# Fitting an antibody to a bacterial S4 domain

The surface this antibody covers is mostly loop, edged by strands and a short helix. It offers nonpolar patches of leucine, isoleucine and proline, interspersed with charged side chains and exposed backbone. It belongs to a bacterial RNA-binding S4 domain-containing protein.

Target sequence: MNENIRIDKWLWAARFFKTRSLACEAIDKGKVKLGGERVKPARNVKPGDKLDIDNGSDEWQVLVLGLSGKREAAPIARTLYEESAASIARRLAEQERRQLFREPGADFKGRPTKRDRRQWDRATGDE

Starting antibody, heavy and light variable domains: VH: QVQLVQSGAEVKKPGASVKVSCKASGYTFTYYPMHWVRQAPGQGLEWMGYIMPYSGSTKYNEKFKGKATMTSDTSASTAYMELSSLRSDDTAVYYCARFGSDSSSFEYWGQGTTVTVSS VL: DIVMTQSPSTLSASVGDRVTITCKASQSIDNYLAWYQQKPGKAPKLLISDATKLQSGVPSRFSGSGSGTEFTLTISSLQPDDFATYFCQQYYSILWTFGQGTKLEIK

Folding the sequences together gives this model.
């Protein structure tokens, strides 16, 4: 039984990347950080690890809650991690901003506030 | 090897409570959620909920909210489930269970704890 | 909730028979289905995951098939050790649900 899970496998299992090869490629390009630092694809992850993930379409900040080496359906895969409040707010603000750019004349709305960044630490620290 | 060893059978009167334990060995306890599944006599299996031992976060089947409380002691590698305000229809075998690391289903099961509620 | 319905509820068969147990899901669950065997007084034992994937140590006479909403567990040549209750379980959605069980009895 292998209890240790590599970060490249975990990212694929949690559905951040469609394939393990894409996860490895993103890690090698510095698109994935653990504790703020670049890592190798073979780095093992554990619950409590804080990951910054750029999967090409969105930027994520997540706390690892559990391990899996199996790519599950999306509802199950989402149980493996908890996204920070700041990360959620940032992704929603970017979605709103992209909508405003597509509708000329609408007020331009910016990125999440610095308060959103601080919320990440509270959300992960309380769990 | 992964092993889940549960506490022994319990006989309780209505209105009492019971706390079932599940001691894990053969893996790092905080790495995987611990699930609880019940089986009433002659009946099928019902998923009750899980606990994430690292964070203490829980998720309950709504049917068991208010009845079951799941906790863990990471220093003892032990999960707990407390059943409150016991009724005769809480009589069942209660299992702890865990997914396999490369499996999408319950690969590991405790031996079960029989809880009998009778007046 | 995803309701899992098994048929038959009870099946009588003889050693050497080929038996088939069916599980139907109330919505598509792709291949996110497991089969378990349970003997009296014992915990369930995982036989098959992902609808068709035989677990290590499970005899090759067991096989699973199906996808979407209809799934089948087959025992190709029934052995004395196979008399037990069998459950299917979906893991497509978090509210993990089981079929009501099929009791396989000796004829």

Residues are numbered sequentially along each chain, not by an antibody scheme. All structures and binding outcomes here come from computation, and none has been measured. Each variant is made from the best design so far, the current lead, and compared with it.

## The heavy chain's second and third loops

Heavy Ser104, in CDR-H3, only grazes target Lys70 and Glu72. What does Ser104→Ala do?

Result: The change is predicted to be harmful, so the starting design remains the current lead. The variant has no reliable pose, leaving the cost of removing the hydroxyl unexplained.

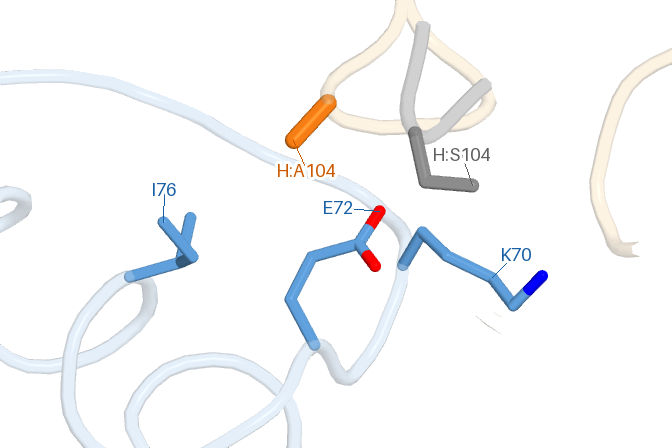
Heavy Ser104→Ala, with the old side chain gray, the new one orange, and target Lys70, Glu72 and Ile76 blue. These views use one predicted model apiece and draw its polar contacts as dashes; the discussion ignores those that don't recur across predictions.

Heavy Tyr54, in CDR-H2, rests against target Pro47 and Gly48, while heavy Phe99, in CDR-H3, has no consistent target contact. How do Tyr54→Asn and Phe99→Lys fare together?

Result: The pair is predicted to be harmful, and its placement is uncertain. Asparagine may miss the flat contact a ring makes with proline and glycine, or lysine's charge may disturb the base of CDR-H3.

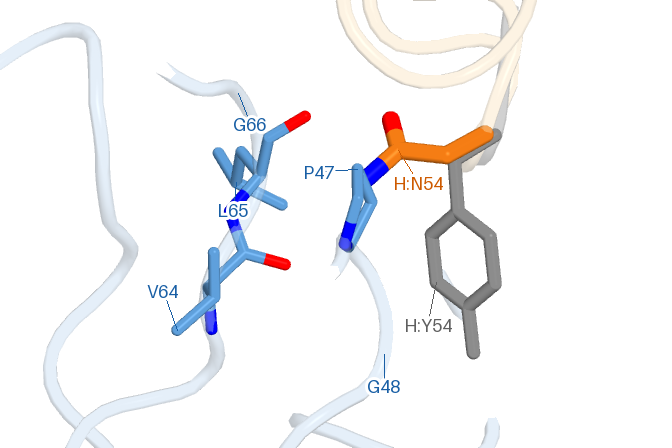
Heavy Tyr54→Asn, overlaid on the earlier pose, near target Pro47 and Gly48.

Heavy Met52 lies against target Leu65 and Thr79. What if Met52→Asn accompanies heavy Tyr54→Asn at the neighbouring proline patch?

Result: This combination is predicted to be very harmful. No dependable pose emerges, but two short polar side chains probably cover this largely nonpolar surface poorly.

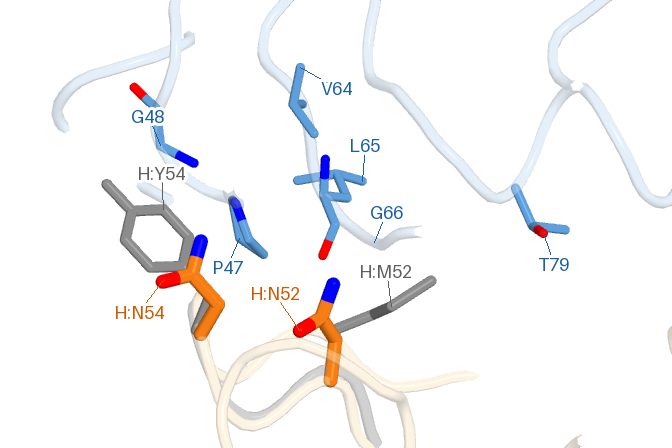
Heavy Met52→Asn and Tyr54→Asn, overlaid on the earlier pose, near target Pro47, Gly48, Leu65 and Thr79.

Heavy Tyr108 touches target Met1. What follows from Tyr108→Met together with heavy Tyr54→Gln, over target Pro47 and Gly48?

Result: Replacing both rings is predicted to be strongly harmful, and the complex is poorly defined. Lost aromatic packing at either site could be responsible.

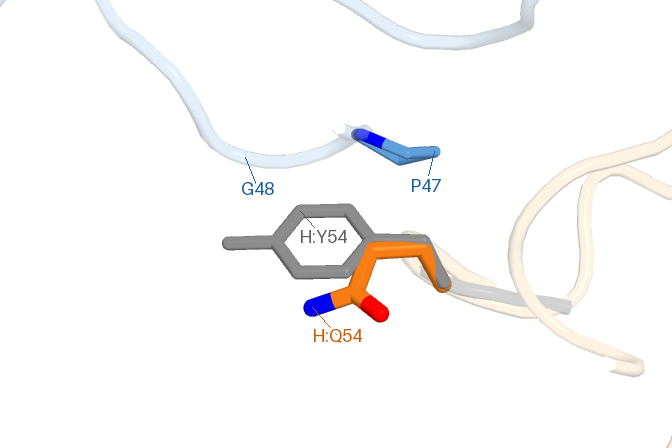
Heavy Tyr54→Gln beside target Pro47 and Gly48.

Heavy Ser57 makes no lasting target contact, and heavy Ser104 brushes target Lys70 and Glu72. What about Ser57→Pro with Ser104→Arg?

Result: These changes are predicted to be very harmful, with no trustworthy pose. Proline may distort CDR-H2, or arginine may crowd the interface despite the nearby glutamate.

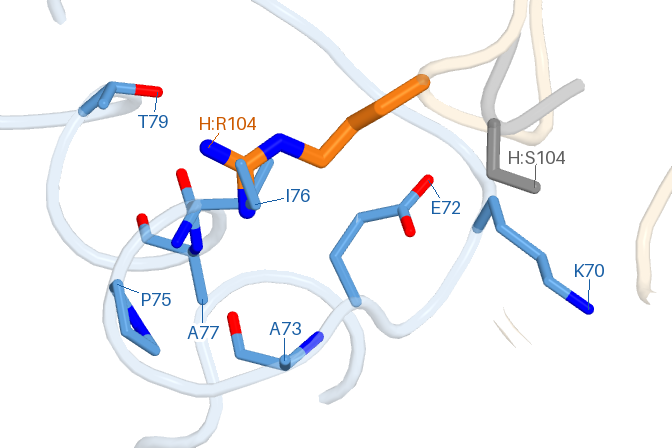
Heavy Ser104→Arg, overlaid on the earlier pose, near target Lys70, Glu72 and Ile76.

## Along the target's exposed backbone

Heavy Ser101 forms a backbone-to-backbone hydrogen bond with target Gly69. How does Ser101→Leu compare?

Result: Leucine is predicted to be helpful, and this variant becomes the current lead. The backbone bond persists, and the new side chain nestles against target Ile5, Leu67 and Ser68. That added nonpolar contact apparently outweighs the loss of a hydrogen bond from heavy Tyr32 to the backbone of target Glu3.

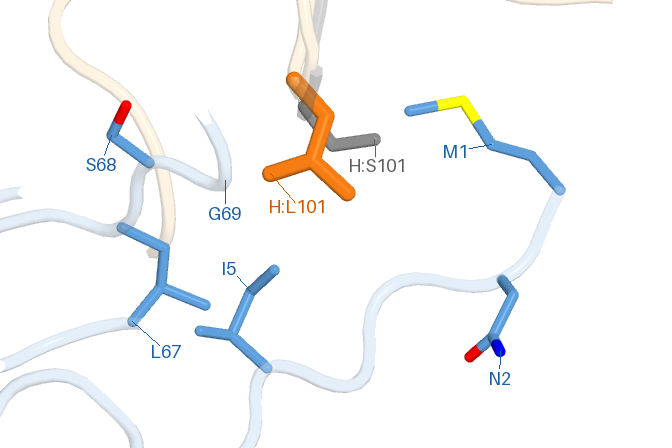
Heavy Ser101→Leu among target Ile5, Leu67, Ser68 and Gly69.

Heavy Tyr31, in CDR-H1, contacts target Glu3, Lys46, Pro47 and Leu67, sharing a backbone hydrogen bond with that leucine. In the current lead, heavy Ser104 hydrogen-bonds to target Glu72. What happens with Tyr31→Leu and Ser104→Leu?

Result: Together they are predicted to be severely harmful, and the antibody cannot be placed reliably. Losing the ring, losing the hydroxyl or adding bulk to CDR-H3 could each contribute.

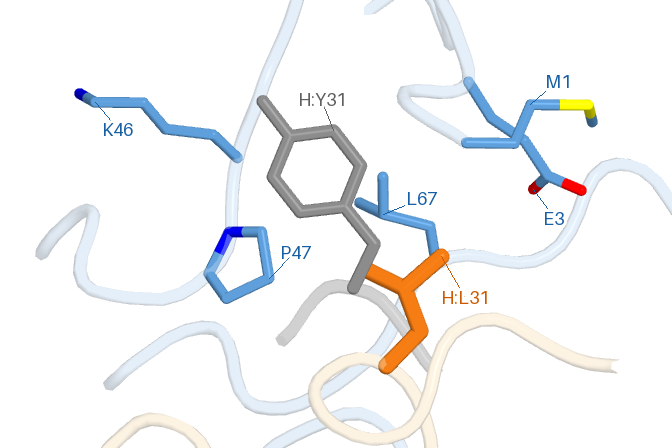
Heavy Tyr31→Leu near target Glu3, Lys46, Pro47 and Leu67.

What does heavy Tyr31→Ile do alone, at that same site between target Glu3, Lys46, Pro47 and Leu67?

Result: This single change is predicted to be very harmful. There is no clear pose to inspect, but hydrophobicity alone seems insufficient here. Isoleucine, like leucine, lacks tyrosine's reach, flat face and polar tip.

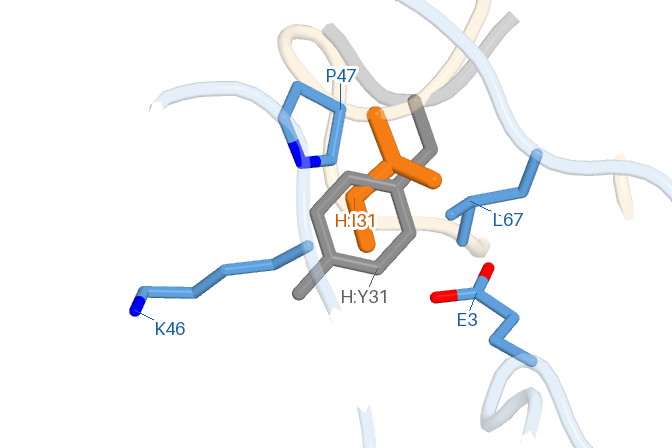
Heavy Tyr31→Ile near target Glu3, Lys46, Pro47 and Leu67.

## Around the target's short helix

Heavy Met52 spans target Leu65 and the helix residue Thr79. What is the effect of Met52→Thr?

Result: Threonine is predicted to be harmful. The pose is uncertain, though a short, branched side chain plausibly fills this space less well than flexible methionine.

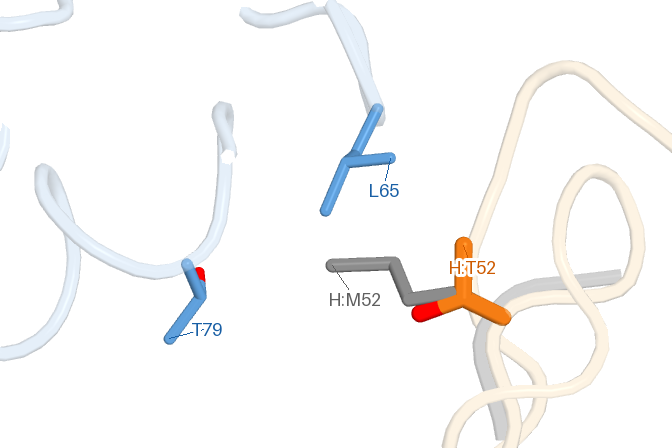
Heavy Met52→Thr beside target Leu65 and Thr79.

Light Tyr32, in CDR-L1, leans on target Glu72 and Ala73, just before the helix. How does Tyr32→Ser fare?

Result: The change is predicted to be strongly harmful and yields no convincing pose. Serine retains a hydroxyl, suggesting that the ring's surface or reach is what matters.

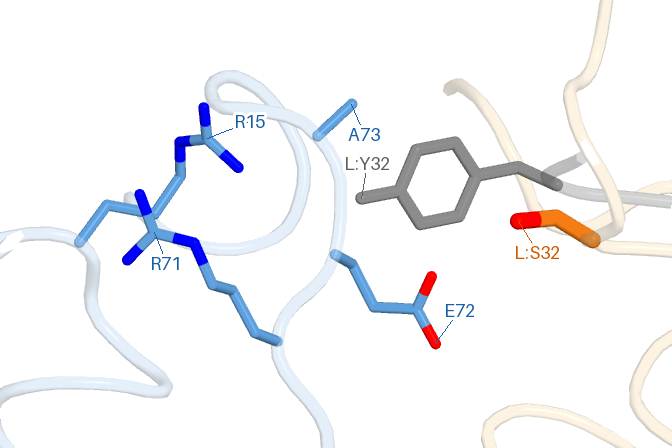
Light Tyr32→Ser near target Arg71, Glu72 and Ala73.

What if light Tyr32→Trp, at target Glu72 and Ala73, is paired with heavy Met52→Leu, at target Leu65 and Thr79?

Result: The pair is predicted to be harmful. Tryptophan keeps tyrosine's contacts and adds target Lys70, which heavy Ser104 now also presses against. Leucine touches target Leu65 but misses Thr79. Its shorter reach or tryptophan's bulk may be the cost, but the contacts do not settle which.

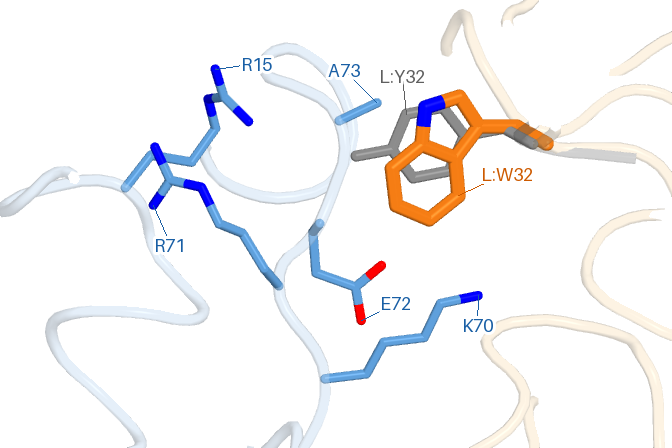
Light Tyr32→Trp near target Lys70, Glu72 and Ala73.

Light Ile94, in CDR-L3, sits on target Pro75 and Thr79, while heavy Tyr54 covers target Pro47 and Gly48. What comes of Ile94→Gly with Tyr54→Asn?

Result: Shrinking both is predicted to be very harmful, with no well-defined complex. The variant probably gives up packing at two separate patches, and glycine may also loosen its loop.

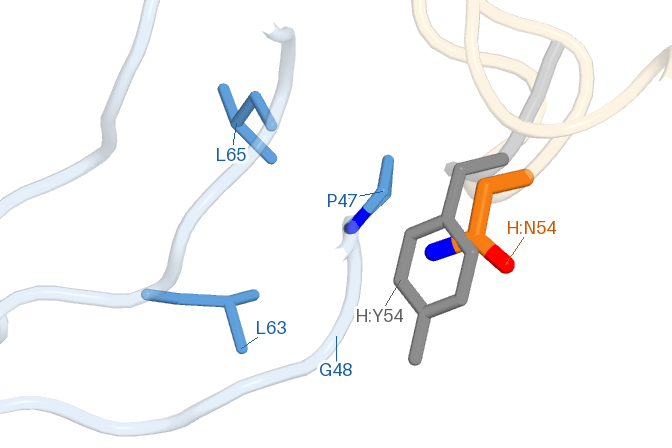
Heavy Tyr54→Asn near target Pro47, Gly48 and Leu65.

## CDR-H3 and the target's charged loop

Heavy Leu101 lies against target Ile5, Leu67 and Ser68 and bonds to the Gly69 backbone, while heavy Ser104 bonds to target Glu72. What do Leu101→Ser and Ser104→Leu do together?

Result: They are predicted to be severely harmful, and no reliable pose remains. The reversion presumably surrenders the packing gained earlier. Leucine at heavy position 104 may add to the cost, but it is never tested alone.

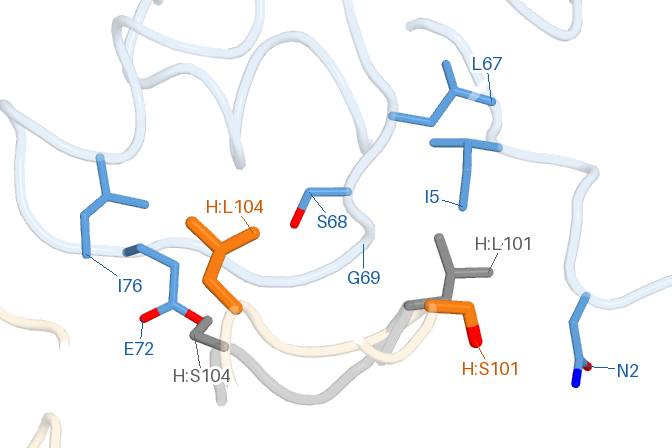
Heavy Leu101→Ser and Ser104→Leu near target Ile5, Leu67, Gly69 and Glu72.

In the current lead, heavy Phe99 just skims target Ile76, and heavy Ser104 retains its hydrogen bond to target Glu72. What about Phe99→Pro with Ser104→Ala?

Result: The pair is predicted to be very helpful, and the variant becomes the current lead. Heavy Ala104 rests against target Glu72 and hydrogen-bonds to it through its own backbone, while heavy Pro99 has no persistent target contact. Light Tyr91 and Tyr92 gain packing against target Glu72 and Ala73, respectively. Meanwhile, heavy Met52 loses target Thr79, and light Asp50 comes close to the like-charged target Glu72.

Proline may reshape CDR-H3 so that both chains sit better around that glutamate. Still, neither change can take sole credit: alanine alone is predicted to be harmful in the starting design, and proline is never tested separately.

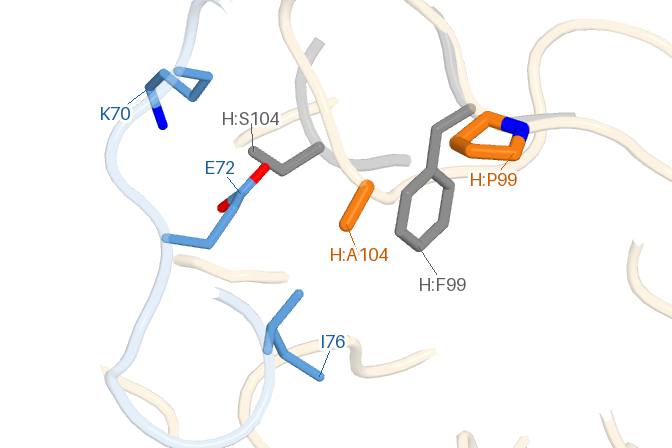
Heavy Phe99→Pro and Ser104→Ala near target Lys70, Glu72 and Ile76.

## The whole interface

The best design carries heavy Phe99→Pro, Ser101→Leu and Ser104→Ala. It is predicted to be far better than the start, with a confidently modelled interface.

Final sequence: VH: QVQLVQSGAEVKKPGASVKVSCKASGYTFTYYPMHWVRQAPGQGLEWMGYIMPYSGSTKYNEKFKGKATMTSDTSASTAYMELSSLRSDDTAVYYCARPGLDSASFEYWGQGTTVTVSS VL: DIVMTQSPSTLSASVGDRVTITCKASQSIDNYLAWYQQKPGKAPKLLISDATKLQSGVPSRFSGSGSGTEFTLTISSLQPDDFATYFCQQYYSILWTFGQGTKLEIK

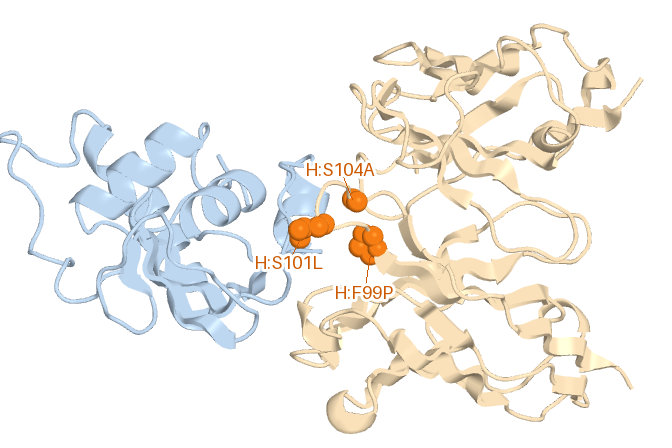
The final complex, with the target pale blue, the antibody pale orange and side chains that differ from the start as orange spheres.

The predictions favor tyrosine at heavy 31, beside target Pro47 and Leu67, and at light 32, against target Glu72 and Ala73. They also support keeping heavy Tyr54 over target Pro47 and Gly48, and nonpolar light Ile94 on the helix, although that evidence comes only from paired changes. At heavy 52, long, flexible methionine fares best among the residues tried.

In CDR-H3, they favor leucine at 101, which adds nonpolar packing to a backbone bond with target Gly69, and proline at 99 together with small alanine at 104. They argue against trading the contacting tyrosines for smaller side chains, putting short polar residues on nonpolar patches and, less certainly, adding bulk at heavy 104.